# Side-chain replacements in a minibinder against an archaeal NAC domain

The target is the NAC-A/B domain of the nascent polypeptide-associated complex protein from Methanosarcina acetivorans.

Target sequence: GMNPAKMKQMMKQMGIDVKELKDVKEVIIKTADSNIVIENANVTIMTVQGSETYQIVGDAKEVPKSLEI

Starting binder sequence: PEDIVFPVGEGTEGTRVINGVPVRARIYNARIEDEPHIVYLFEFRIKGETIFLQHPVRADNPRADEEALGILRMNVALLQQ

Structure prediction before any mutation:
Amino acid sequence: GMNPAKMKQMMKQMGIDVKELKDVKEVIIKTADSNIVIENANVTIMTVQGSETYQIVGDAKEVPKSLEI
Amino acid sequence: PEDIVFPVGEGTEGTRVINGVPVRARIYNARIEDEPHIVYLFEFRIKGETIFLQHPVRADNPRADEEALGILRMNVALLQQ
């Protein structure tokens, strides 16, 4: 697979600002129908002209909101 | 490579194929700093890893689908290398 440092360099050459978040223990993605919980995720924020995209790598558990209290 | 048009609508879910990679796309509305946004959530696997991309776009942006698709295509291409 691709070296993460090489990927970051390629994005930088394309004018994409890349920020890696360290020590992320949990990411919660709240959708209309469910919550997606990703523990020990690798999170990268990519910014192009003020537009932010989150890249989240990890094992996910999806919790339907009907089971939430 | 084949292109797949994102579905339009709130709470829409579909599967796309981008450069040979199946992508689950979820699109929903949200308010960010009290401004309406469309949030694109993409889920796919590359080299055994599960990857989520979350991309919010202002709801009044007429190029929202185009921007989200561009981000998705770029990420798939880079991660496949």

All structures and outcomes here are computed predictions, not laboratory measurements.

1. Replacing L with F at binder position 79 appears inconsequential for predicted binding. On the binder's helix, L79 rests against target M7. The larger ring keeps that contact and also reaches target Q55 and V57, but touching more surface brings no evident benefit. The starting design stays.

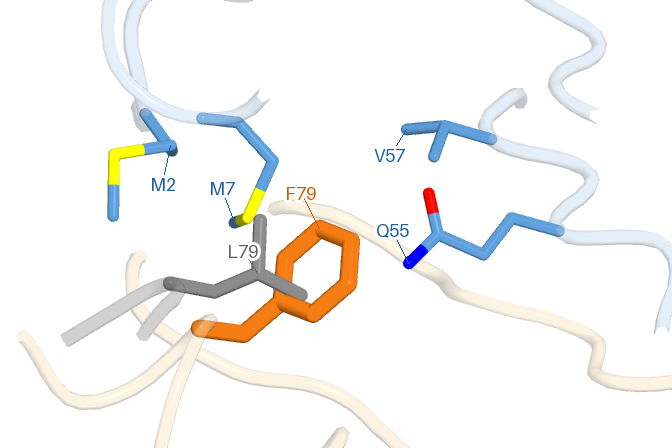
L to F at position 79 near target M2, M7, Q55 and V57, with the old side chain gray, the new one orange and target residues blue. In every panel, a dashed line is a polar contact in that particular model; only those that persist from model to model count as bonds in the text.

2. Once T becomes H at position 50, the binder is predicted to grip about as tightly as the starting design. This strand 5 position hydrogen-bonds to target G58 backbone to backbone, which either side chain allows. T50 stays.

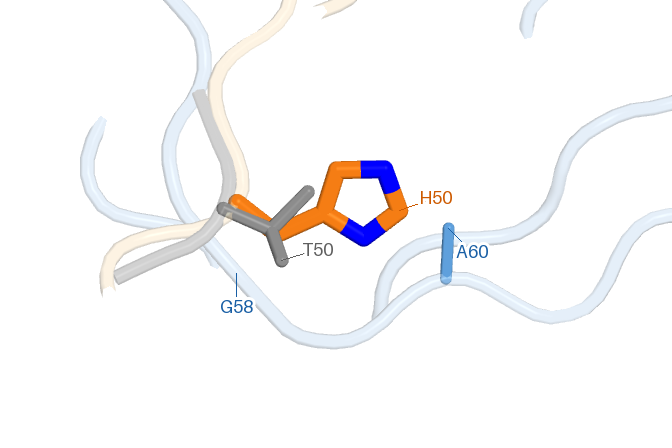
T to H at position 50, with target G58 and A60.

3. The variant with Q to Y at position 54 is expected to bind more avidly than the starting design. Binder Q54, in strand 5, pairs with target Y54 through the backbone. The new tyrosine keeps that bond and lays its ring against the target tyrosine, probably burying nonpolar surface that glutamine leaves open. Binder L79 also gains contact with target M2. This becomes the best design so far.

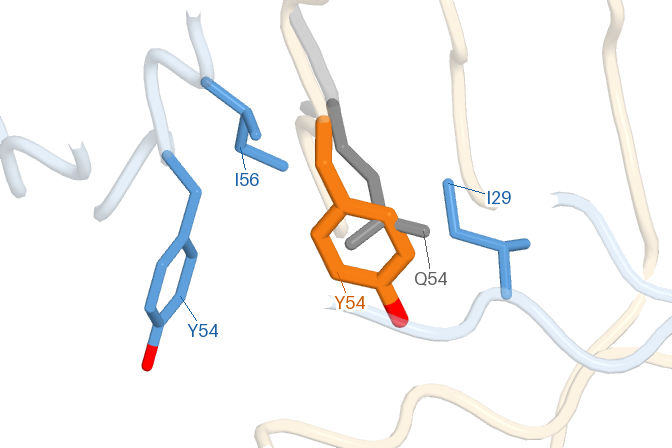
Q to Y at position 54, with target I29, Y54 and I56.

4. Under P to R at position 1 and Y to P at position 54, predicted affinity falls sharply. Binder P1, in a loop, only grazes target D23 and K25, whereas binder Y54 supplies both packing and strand pairing. The variant cannot be placed reliably, so its contacts are unknown. Proline lacks an amide hydrogen and distorts strands, making position 54 the likelier cause, though neither replacement is tested alone. Both are dropped.

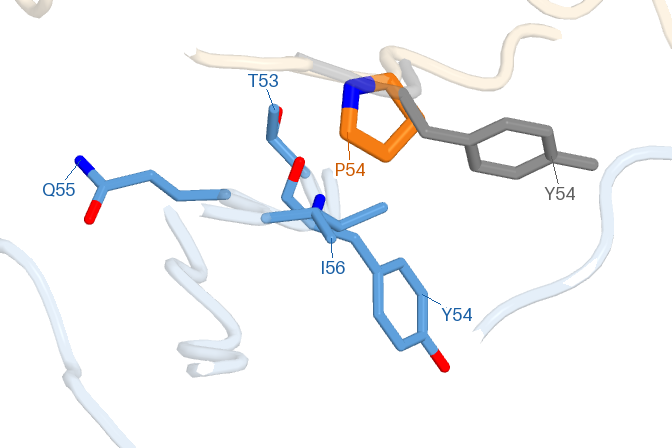
Y to P at position 54, laid onto the earlier design's pose, with target T53, Y54, Q55 and I56.

5. R to D at position 73 is computed to be a probable wash. Neither side chain at this helix position keeps contact with the target, which may be why reversing the charge matters so little. Binder E2 gains a backbone bond to target E26, but the replacement is not kept.

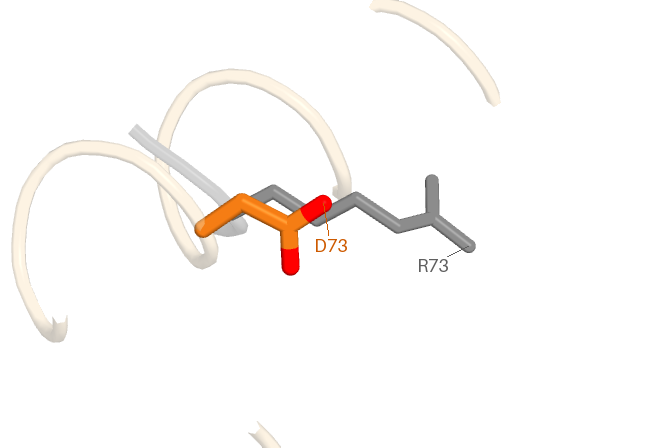
R to D at position 73, with no target residue near enough to draw.

6. L to R at position 79, together with Q to A at position 81, impairs modelled binding. R79 trades leucine's packing against target M2 and M7 for a hydrogen bond to target Q55, while binder N75 loses its own bond to that residue. Terminal position 81 only brushes the target either way. A charged group plausibly suits the methionines poorly, although the pair does not isolate that effect. Neither is kept.

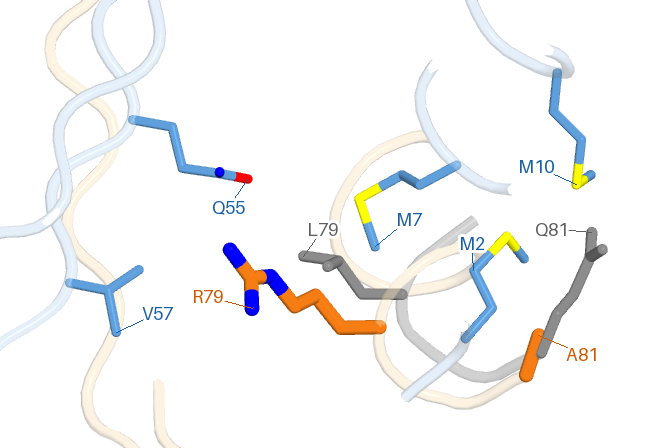
L to R at position 79 and Q to A at position 81, with target M2, M7, M10, Q55 and V57.

7. V to A at position 8 with L to E at position 41 appears detrimental to predicted binding. Loop position 8 still touches target K30 and T31 but loses its backbone bond to K30. In strand 4, L41 packs against target I29, which glutamate scarcely reaches. The salt bridges from binder R24 and R26 to target E62 also disappear. Placing a charge beside isoleucine may be costly, but either replacement could contribute, and both are discarded.

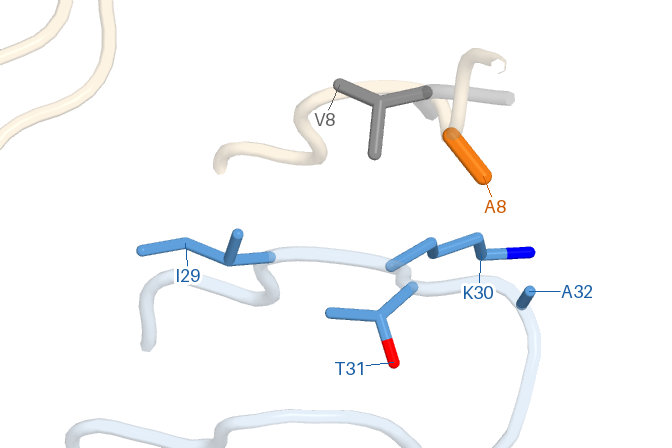
V to A at position 8, with target I29, K30, T31 and A32.

8. Once E becomes Q at position 67, the expected grip is about that of the best design so far. On the helix, E67 merely skims target S51, and glutamine has no lasting contact, so there seems little to lose. E67 stays.

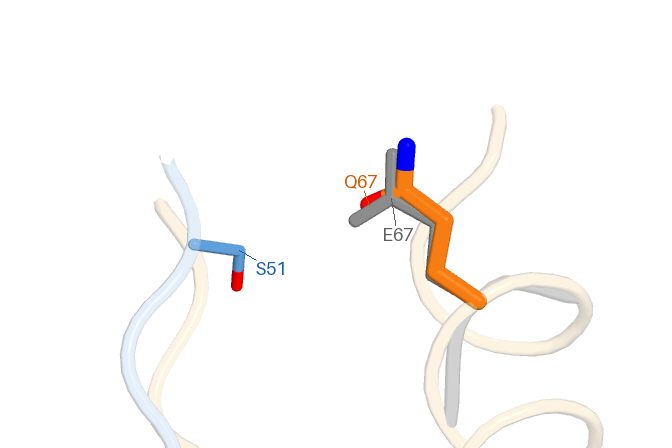
E to Q at position 67, with target S51.

9. The variant with K to R at position 47 and L to A at position 53 is predicted to bind less avidly than the best design so far. Loop position 47 has no stable contact in either form. In strand 5, L53 lies against target Q55, whereas the short alanine only grazes target Y54, and the helix contacts rearrange too. Lost leucine packing is a plausible cause, though not an isolated one. Neither replacement is kept.

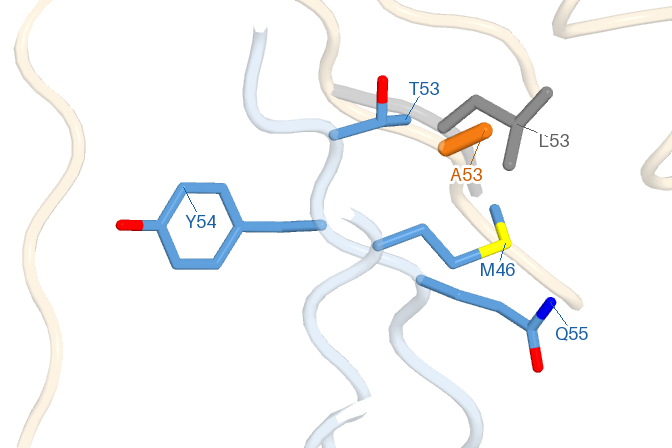
L to A at position 53, with target M46, T53, Y54 and Q55.

10. Under D to G at position 3 and L to M at position 53, computed affinity goes down. Glycine removes a loop charge close to the similarly charged target E26, but also gives up packing there. Methionine, although hydrophobic, loses leucine's contact with target Q55. Both variants lacking L53 thus fare worse, suggesting that its branched shape matters, although each carries a second replacement. D3 and L53 stay.

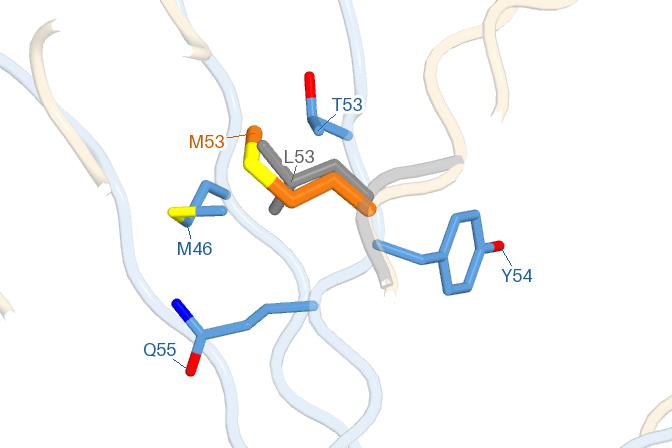
L to M at position 53, with target M46, T53, Y54 and Q55.

11. M to F at position 74 probably makes no difference to predicted binding. From the helix, M74 contacts target M14 and I16, and phenylalanine adds target M11. This flexible, greasy patch seems to accept either side chain. M74 is retained.

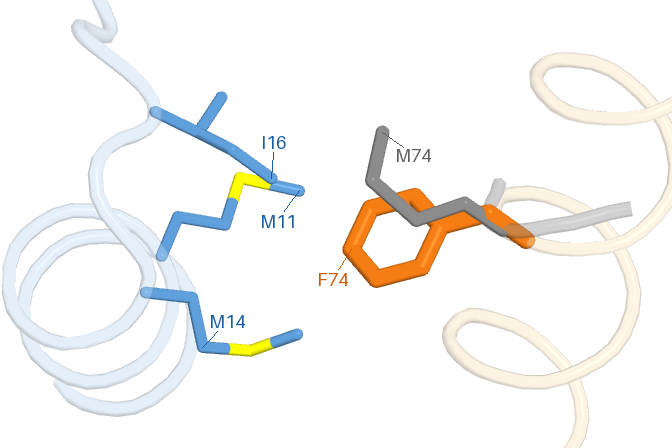
M to F at position 74, with target M11, M14 and I16.

12. P to E at position 7, together with H to K at position 55, improves modelled binding. In strand 1, P7 hardly meets target K30, whereas glutamate packs against it and may offer a more regular strand and a complementary charge. In strand 5, H55 hydrogen-bonds to target T53, while the longer lysine lies against T53 and bonds to target S51. Binder Y54 also gains contact with target I29. The credit cannot be divided, and both replacements enter the best design so far.

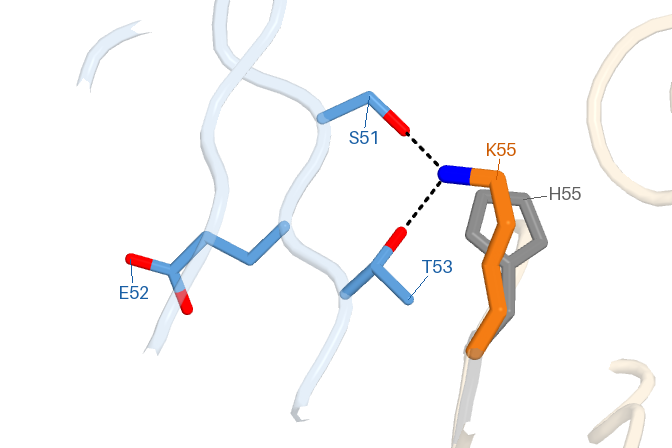
H to K at position 55, with target S51, E52 and T53.

13. Y to L at position 28 appears to leave predicted binding unchanged. This strand 3 position loses its contact with target T31, and binder R45 and T50 lose their polar links to target D59. Binder F52 regains target I36, but the contacts do not clearly explain why the losses are tolerated. Y28 stays.

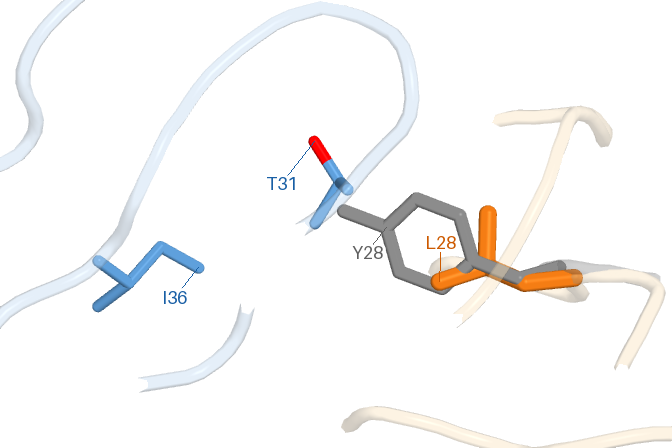
Y to L at position 28, with target T31 and I36.

14. With G to E at position 9 and K to R at position 47, the binder is expected to hold on about as tightly as the best design so far. Position 9, in strand 2, loses its backbone bond to target A32, and position 47 loosens its touch on target G1. Neither contact seems essential. The pair is not adopted.

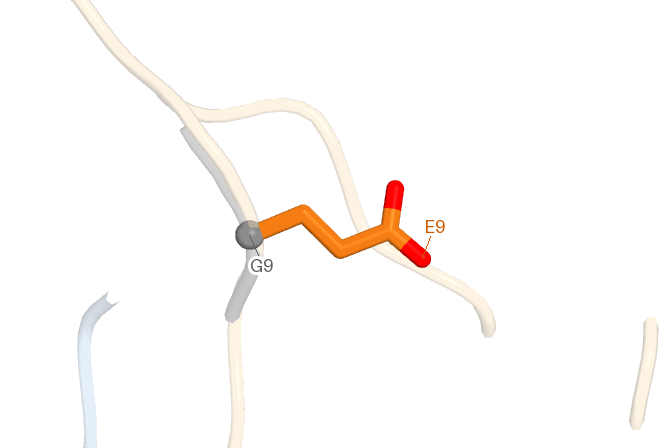
G to E at position 9, with no target residue close enough to show.

15. The variant with D to R at position 3 and E to V at position 67 is predicted to bind much as the best design so far does. Arginine turns the like-charge encounter with target E26 into a salt bridge and reaches target I28, while position 67 stays clear of the target. The contacts look better without explaining the outcome, though exposed salt bridges often yield little because water competes. Neither replacement is kept.

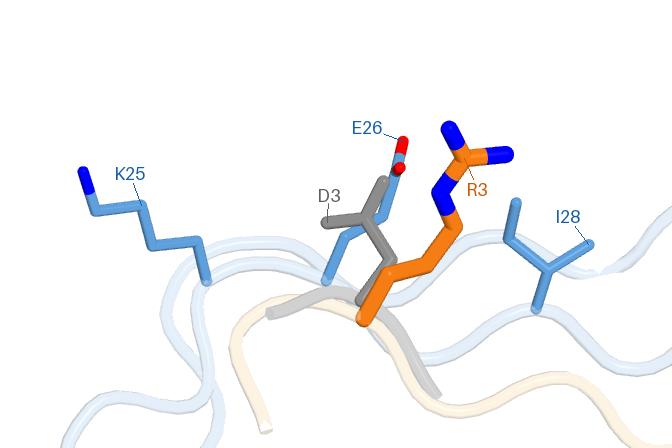
D to R at position 3, with target K25, E26 and I28.

16. Under E to M at position 2 and F to Y at position 52, computed affinity holds steady. Loop position 2 goes from glancing contacts to packing against target L21 and V24, with backbone bonds to target D23 and K25. In strand 5, tyrosine reproduces phenylalanine's packing against target I38 and A60 and its backbone bond to target I56. Why the added contacts bring no gain is unclear, and both replacements are set aside.

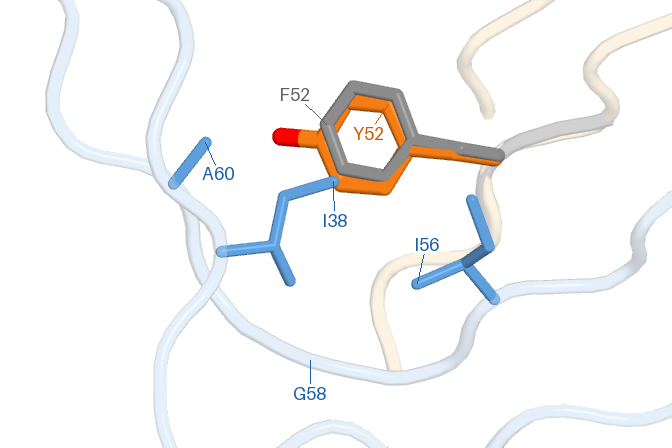
F to Y at position 52, with target I38, I56, G58 and A60.

17. E to K at position 49 is a probable wash for predicted binding. Both side chains lean on target V57 from strand 5, presumably through their nonpolar stems, so the sign of the charge seems unimportant. E49 stays.

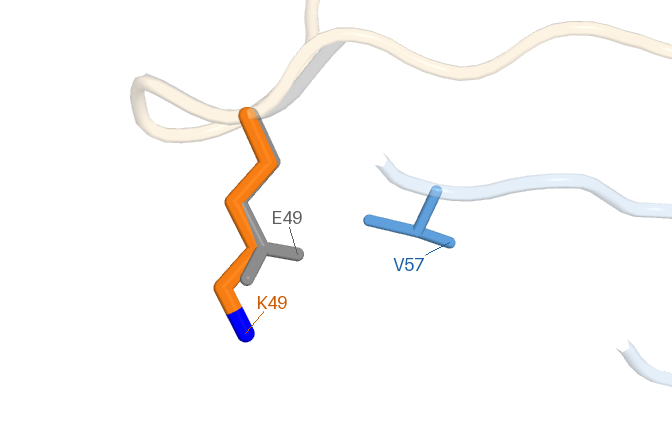
E to K at position 49, with target V57.

The best design overall comes from round 12 and is predicted to bind far better than the start. It carries P to E at position 7, Q to Y at position 54 and H to K at position 55.

Final binder sequence: PEDIVFEVGEGTEGTRVINGVPVRARIYNARIEDEPHIVYLFEFRIKGETIFLYKPVRADNPRADEEALGILRMNVALLQQ

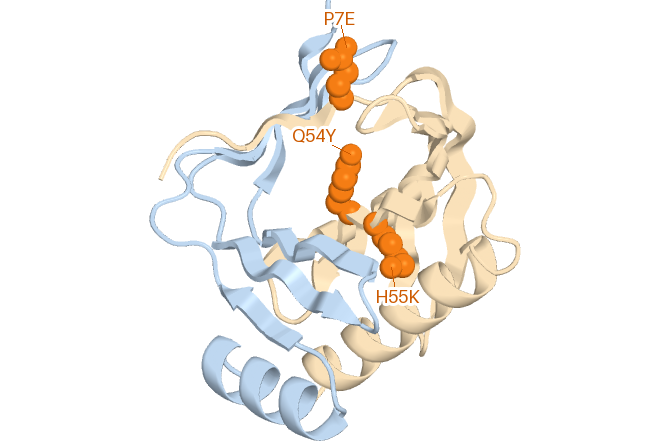
The final complex, with the target pale blue, the binder pale orange and side chains that differ from the start as orange spheres.

The predictions favor a binder that pairs with two target strands and covers the neighboring side chains. Binder I4, F6 and V8 form backbone bonds along target E26 to K30, while binder T50, F52 and Y54 pair with target G58, I56 and Y54. The clearest single gain is tyrosine at binder position 54. Either F or Y appears to serve at 52, and E7 and K55 are favored as a pair. Evidence from paired replacements also supports keeping the branched hydrophobic residues V8, L41 and L53. On the binder's helix, nonpolar positions 74, 78 and 79 meet the target's methionines, with phenylalanine tolerated but unrewarded at 74 and 79.

The same predictions argue against proline at binder position 54, charged residues at 41 and 79, and alanine or methionine at 53, although each was tried alongside another replacement. Charge changes at 49, 67 and 73, and extra contacts from the binder's N-terminal loop, offer little expected benefit.